An arginine on one of the target's helices is the most distinctive residue of this site, a positive charge beside a patch of nonpolar side chains. The target is a bacterial CoA-binding protein, and the binder is a nanobody of 116 residues.

Target sequence: MEVVAVIGASSDTNRYSYKAMEMLEEYGHTPVPVHPREEVVRGVKVTHNLGDLAGQKIDTVTVYVNPAISDKYEKDLIAVNPKRVIFNPGAENPRLEAALAKNGIQVENACTLVLLRTNQF

Starting binder: QVQLVESGGGLVQPRGSLRLSCAASGFTEPILHMSWYRQAPGKEREMVSTITGYNGSTNYSDSVKGRFTISRDNAKNTVYLHMNSLKPEDTAVYYCNAFSAKGDPWGQGTQVTVSS

Folding the sequences together gives this model.
């Protein structure tokens, strides 16, 4: 079971990132919501700055924000040094993916919900 | 309301072919993933084939690789299972499943019987 940071986690139940928080819990993972302004998502205190997770064991980061936003996370993603980063549909960021891969971080373009549902997470 | 309607099952001789269809309607969210499963008498339901909605990636169980093909018609919101080189072991009720952020309903199933 993994510790999974969710970039763009939202308390809006209509968002895929909310469903990702829910499904990660259901599948026995520990989701860590990351958002600059949210306070709590599904009862979990939100981390406002991704860099605050450096030094913790984060297995996977899943990205639900567009490239203009995710570009801003490059330094912190490298510092957190997860085993992999998943870019969900619509969040693909080829430049950031290349930078992460250069730093030894695995990258994957996939839907986190589908990976969980199909036991491929 | 969400519906999945399977069709195309029936009785077929060994080495024969059959095409199953699953028509999806009433989904308010994108269908992320569609699947065919099957259940033979006295056995657990098992995955047969899957196709993702967002990039069309397919997967097959080892028992059907090279014989079955899953395909999708986005205009009709329909998925197909083309079954070739059928064997008696393929006899089962075949179920369609669709996964979206709002749920993952199942169809009623369609019987496929391969005579021995």
């Amino acid at each position: 079971m993994e510790v999974v940071a969710v970039i763009g986690a939202s308390s809006d139940t209509n968002r895929y990132s909310y469903k990702a928080m829910e499904m990660l819990e259901e599948y026995g993972h520990t989701p860590v919501p990351v958002h600059p302004r949210e306070e709590v998502v599904r009862g979990v205190k939100v981390t406002h700055n991704l860099g605050d997770l450096a030094g913790q064991k984060i297995d996977t980061v899943t990205v639900y924000v567009n490239p203009a936003i995710s570009d801003k996370y490059e330094k912190d993603l490298i510092a957190v040094n997860p085993k992999r980063v998943i870019f969900n549909p619509g969040a693909e960021n080829p430049r950031l993916e290349a930078a992460l891969a250069k730093n030894g971080i695995q990258v994957e373009n996939a839907c986190t919900l589908v990976l969980l549902r199909t036991n491929q997470f | 309301q969400v519906q999945l309607v399977e069709s195309g099952g029936g009785l077929v001789q060994p080495r024969g072919s059959l095409r199953l269809s699953c028509a999806a309607s009433g989904f308010t969210e994108p269908i992320l993933h569609m699947s065919w499963y099957r259940q033979a008498p006295g056995k657990e339901r098992e995955m047969v084939s899957t196709i993702t909605g967002y990039n069309g990636s397919t997967n097959y169980s080892d028992s059907v690789k090279g014989r079955f093909t899953i395909s999708r018609d986005n205009a009709k919101n329909t998925v197909y299972l083309h079954m070739n080189s059928l064997k008696p072991e393929d006899t089962a009720v075949y179920y369609c499943n669709a996964f979206s952020a709002k749920g993952d309903p199942w169809g009623q199933g369609t019987q496929v019987t391969v005579s021995s």

All structures and outcomes here are computed predictions, unsupported by any measurement. Numbering runs sequentially along each chain and follows no antibody scheme.

At the start, that arginine, R117, forms a salt bridge with binder D104 and a hydrogen bond with binder N97, both in CDR3. Each trial makes substitutions in the best binder so far, called the reference, and is compared with it.

Q: Binder K102 in CDR3 hydrogen-bonds to target N14. Does K to H at position 102 improve binding?

A: No, predicted binding is worse, and the starting design remains the reference. The variant has no reliable pose, so its contacts are unknown. The shorter histidine may reach N14 less easily from this version of the loop.

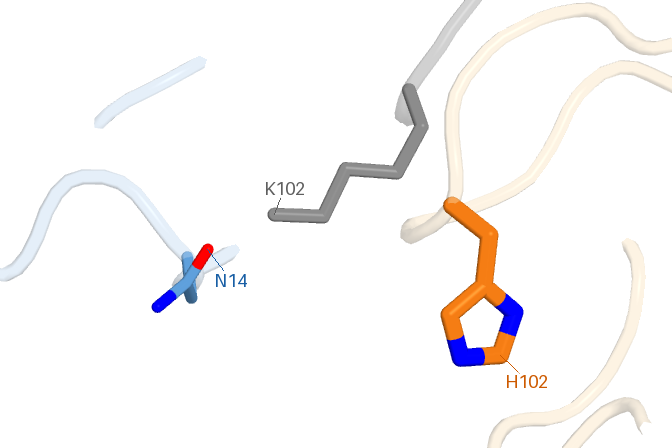
K to H at position 102 is shown by target N14, with the old side chain gray, the new one orange and the target blue. Here and below, any dashes link polar atoms that lie close in one sampled model; the text counts only contacts that most of the models share.

Q: Binder T52 in CDR2 grazes target V114. Does T to I at position 52 compromise binding?

A: Yes, binding is predicted to suffer, so T52 stays. Isoleucine might seem to suit a valine neighbour, but the variant cannot be placed with confidence. The added bulk or the lost hydroxyl could be responsible.

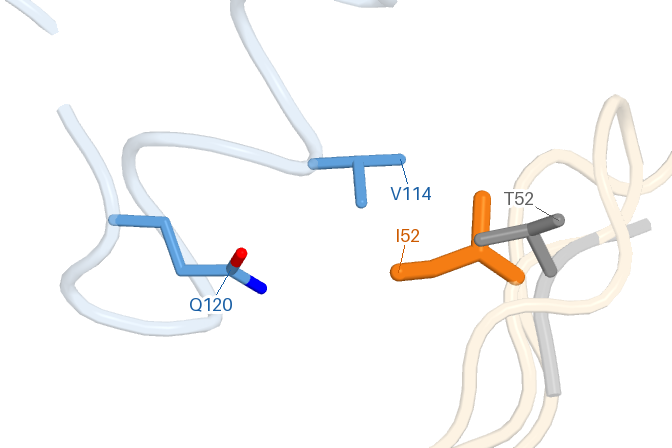
T to I at position 52 is shown with target V114 and Q120.

Q: Binder S57 in CDR2 makes no lasting contact with the target. Should we worry about S to K at position 57?

A: Yes, binding is predicted to worsen, and S57 is kept. No dependable pose emerges, and the contacts offer no explanation.

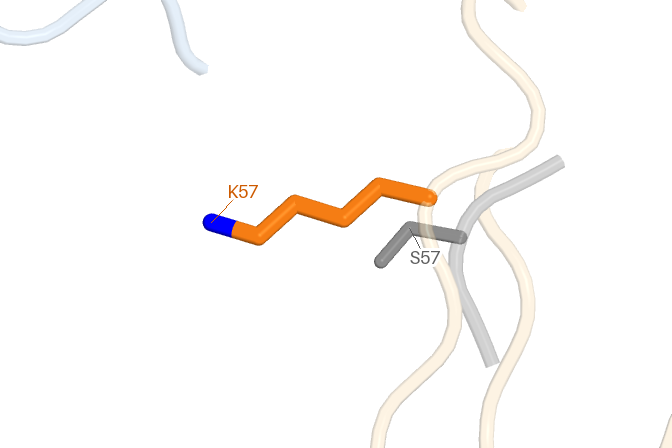
S to K at position 57 is shown, with no target residue near enough to draw.

Q: In which direction does K to S at position 102, replacing the hydrogen-bond partner of target N14, push binding?

A: Downward, by prediction, so the reference is unchanged. The variant's placement is uncertain. Serine can form hydrogen bonds but may be too short to make this one.

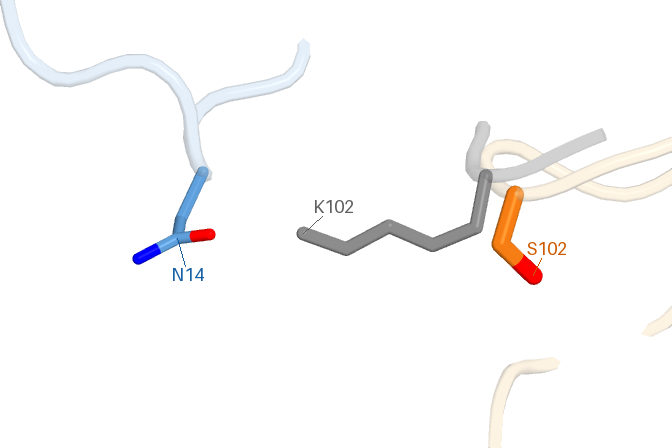
K to S at position 102 is shown with target N14.

Q: In the binder's CDR3, A101 rests against target Y16, K102 bonds to target N14, and G103 has no steady partner. Where does a variant with A to L at position 101, K to H at position 102 and G to Y at position 103 land relative to the reference?

A: Far above it in predicted binding, and all three substitutions carry forward. L101 spreads across target N14, Y16 and K19, while H102 keeps the hydrogen bond to N14. Y103 finds no regular contact, and binder F99 loses touch with target V114.

Leucine plausibly buries more surface, and replacing glycine may stiffen the loop, but no single substitution can take the credit. Histidine fares worse on its own, so its effect seems to depend on its neighbours.

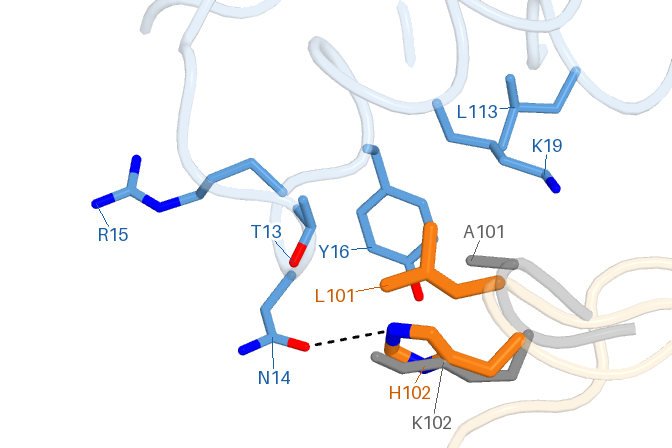
A to L at position 101 and K to H at position 102 are shown with target residues including N14, Y16 and K19.

Q: Binder F99 in CDR3 lies against target M23, L113 and R117. Does F to L at position 99 improve binding?

A: No, modelled binding weakens, and F99 stays. Leucine still meets L113 and R117 but loses M23, suggesting that the ring spans this patch better.

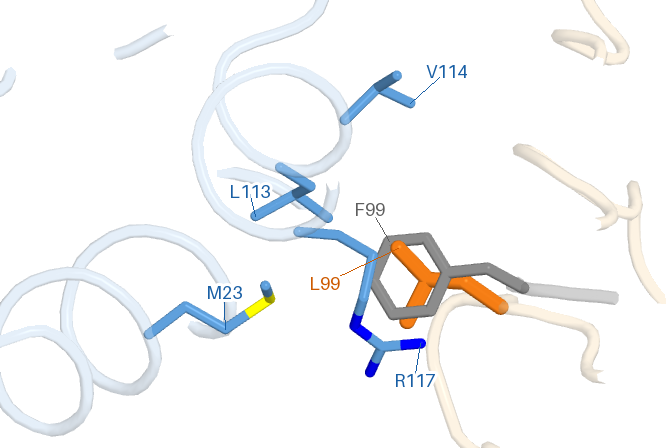
F to L at position 99 is shown with target M23, L113, V114 and R117.

Q: Binder Y54 in CDR2 sits against target P89 and C111 and hydrogen-bonds to the C111 backbone. Binder F99 covers target M23, L113 and R117, and binder D104 pairs with R117. Do Y to V at position 54, F to W at position 99 and D to P at position 104 together compromise binding?

A: Yes, the predicted loss is large, and none is kept. No trustworthy pose is found. Valine lacks the hydroxyl, tryptophan needs more room and proline has no charge, but their effects cannot be separated here.

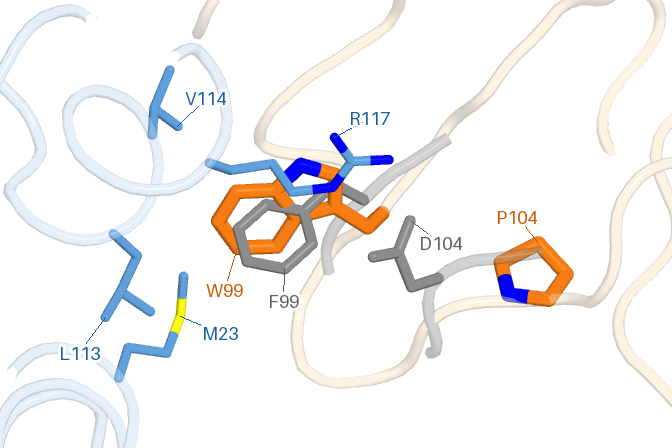
F to W at position 99 and D to P at position 104 are overlaid on the reference pose near target M23, L113, V114 and R117.

Q: Binder D104 forms the salt bridge to target R117. Is D to R at position 104 cause for concern?

A: Yes, binding is expected to be far worse, so D104 stays. The variant has no reliable pose. A likely reason is that attraction to R117 gives way to repulsion between positive charges.

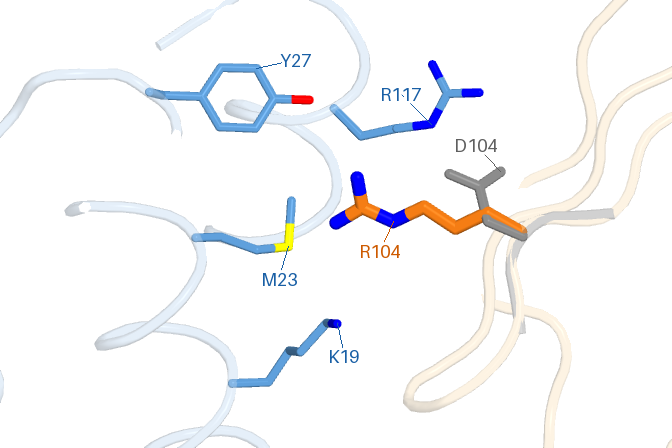
D to R at position 104 is overlaid on the reference pose near target K19, M23, Y27 and R117.

Q: Binder Y54 touches target P89 and C111 and bonds to the latter's backbone. Which way does Y to L at position 54 push binding?

A: Downward in the prediction, and Y54 is retained. Leucine makes no sustained contact with the target, probably because it lacks both the ring's reach and the hydroxyl.

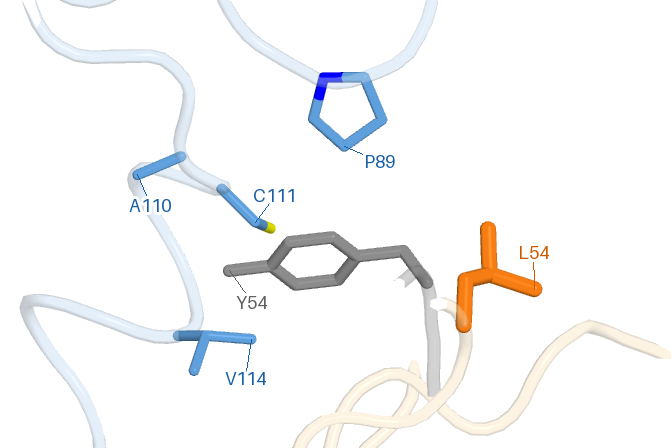
Y to L at position 54 is shown with target P89, A110, C111 and V114.

Q: Binder N59 in CDR2 brushes target Q120, while binder H102 and D104 pair with target N14 and R117. Where do N to D at position 59, H to Q at position 102 and D to L at position 104 leave the design?

A: Far below the reference in predicted binding, so all are discarded. The pose is uncertain. Loss of the salt bridge is a plausible cause, though the other substitutions may contribute.

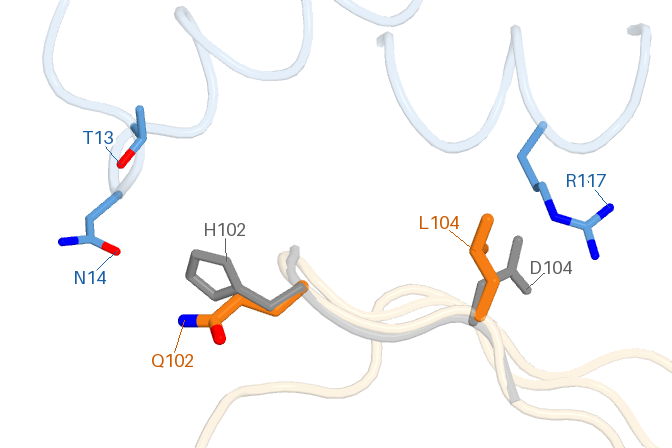
H to Q at position 102 and D to L at position 104 are overlaid on the reference pose near target T13, N14 and R117.

Q: Binder H102 hydrogen-bonds to target N14. Does H to R at position 102 improve binding?

A: No, predicted binding stays about the same, and H102 remains. Arginine also bonds to N14. Elsewhere, binder Y54 gains contact with target A110, and binder L101 loses contact with N14. In this loop, either hydrogen-bonding side chain appears to serve.

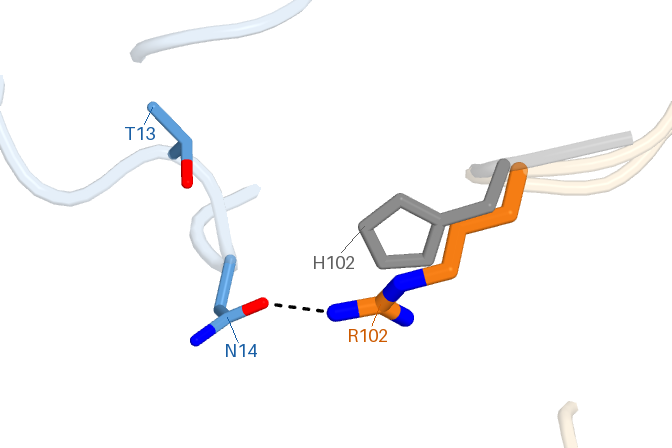
H to R at position 102 is shown with target T13 and N14.

Q: Binder L32 in CDR1 nestles against target Y16 and L113, binder T52 skims target V114, and binder D104 pairs with target R117. Do L to K at position 32, T to Y at position 52 and D to E at position 104 compromise binding?

A: Yes, computed binding falls sharply, and the reference stands. No convincing pose emerges. Lysine may bring charge into a nonpolar patch, tyrosine may crowd it, and glutamate may be too long despite keeping the charge. This trial cannot tell these apart.

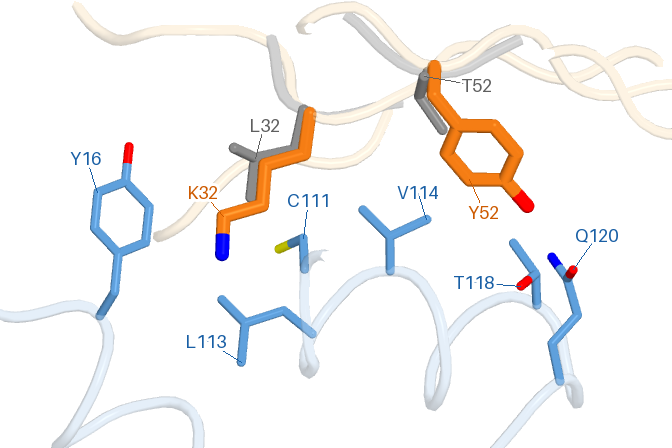
L to K at position 32 and T to Y at position 52 are overlaid on the reference pose near target residues including Y16, L113 and V114.

Q: Binder L32 contacts target Y16 and L113. Should we worry about L to F at position 32?

A: Yes, binding is predicted to be far worse, so L32 stays. The variant cannot be placed reliably. Both side chains are nonpolar, which points to size or shape as the likely problem.

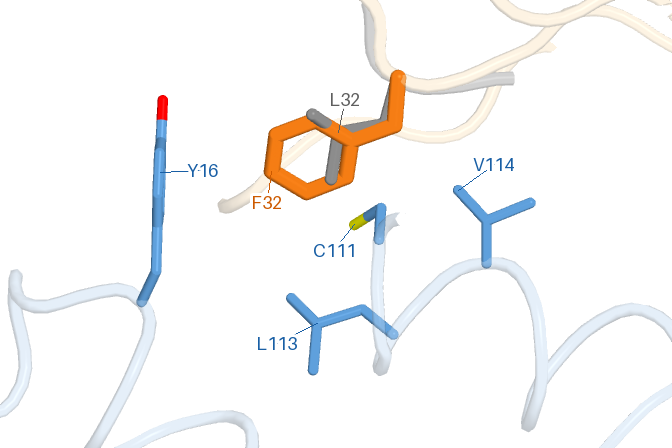
L to F at position 32 is shown with target Y16, C111, L113 and V114.

Q: In which direction does D to W at position 104, replacing the salt-bridge partner of target R117, push binding?

A: Steeply downward, by prediction, and D104 is kept. Tryptophan only brushes target K19 and R117, and the salt bridge is gone. A large aromatic surface apparently cannot replace the short acid.

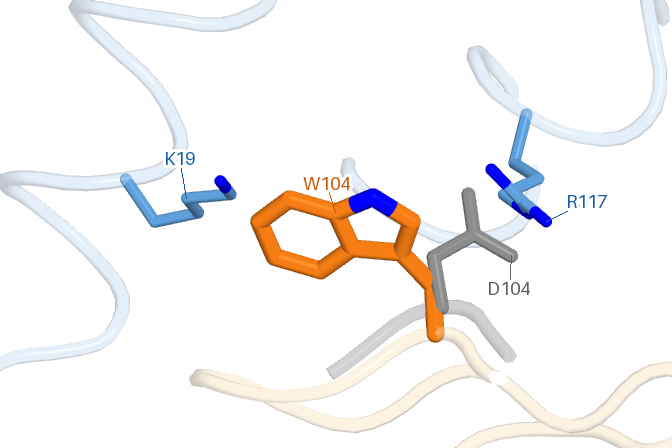
D to W at position 104 is shown with target K19 and R117.

Q: Binder M34 in CDR1 has no persistent contact with the target. Where does M to R at position 34 land relative to the reference?

A: Above it in predicted binding, making this the new reference. R34 has no persistent contact either, so the contacts do not explain the gain. An indirect effect on CDR1 is possible.

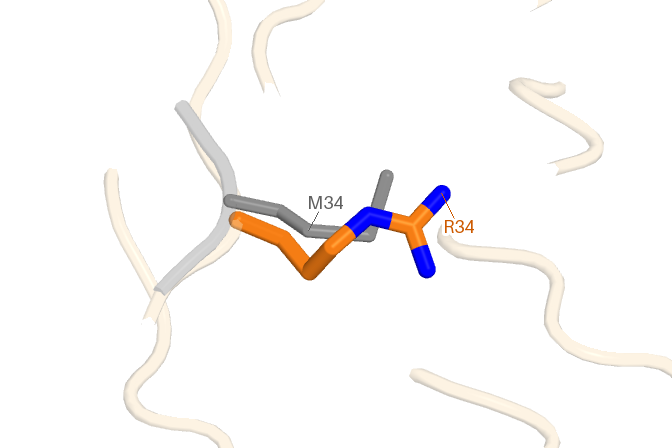
M to R at position 34 is shown, with no target residue near enough to draw.

Q: Binder H33 in CDR1 leans on target V114 and T118. Does H to L at position 33 improve binding?

A: Yes, predicted binding goes up, and the substitution is kept. L33 touches V114 but no longer T118. A nonpolar leucine may match the valine well enough to outweigh the lost contact.

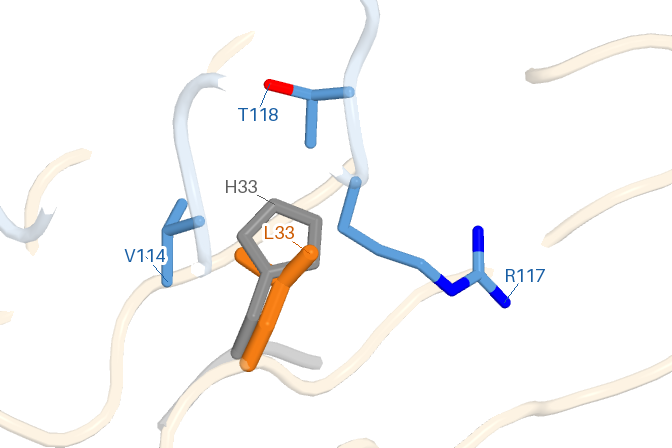
H to L at position 33 is shown with target V114, R117 and T118.

This variant is the best overall, with a confidently modelled interface and far better predicted binding than the start. Its new residues are L33, R34, L101, H102 and Y103.

Final binder: QVQLVESGGGLVQPRGSLRLSCAASGFTEPILLRSWYRQAPGKEREMVSTITGYNGSTNYSDSVKGRFTISRDNAKNTVYLHMNSLKPEDTAVYYCNAFSLHYDPWGQGTQVTVSS

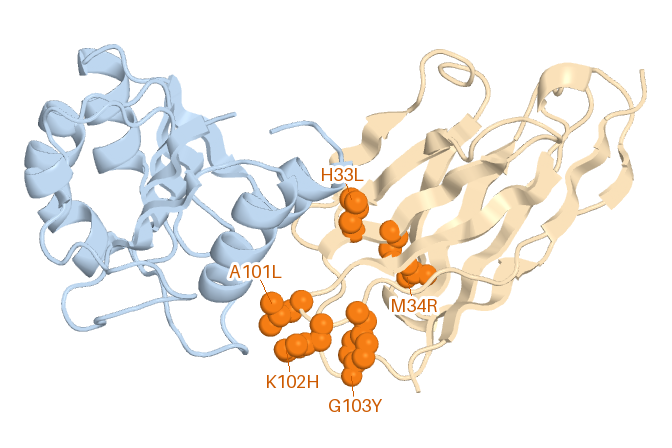
The final complex is shown with the target pale blue, the binder pale orange and the side chains that differ from the start as orange spheres.

The predictions favor a binder that meets target R117 with aspartate at position 104 and a hydrogen bond from N97, which no trial varies. They favor phenylalanine at 99 across target M23, L113 and R117, and tyrosine at 54 against target P89 and C111. Leucines suit position 32 by target Y16 and L113, and position 33 by target V114. Near target N14, Y16 and K19, the favored loop combines leucine at 101, a hydrogen-bonding histidine or arginine at 102, and tyrosine at 103, though that tyrosine makes no steady contact. Arginine at 34 is also favored, for unclear reasons.

The predictions argue against removing or reversing the charge at 104, trading the rings at 54 or 99 for leucine, and putting phenylalanine at 32. In the starting design, they also disfavor isoleucine at 52, lysine at 57, and serine or histidine alone at 102.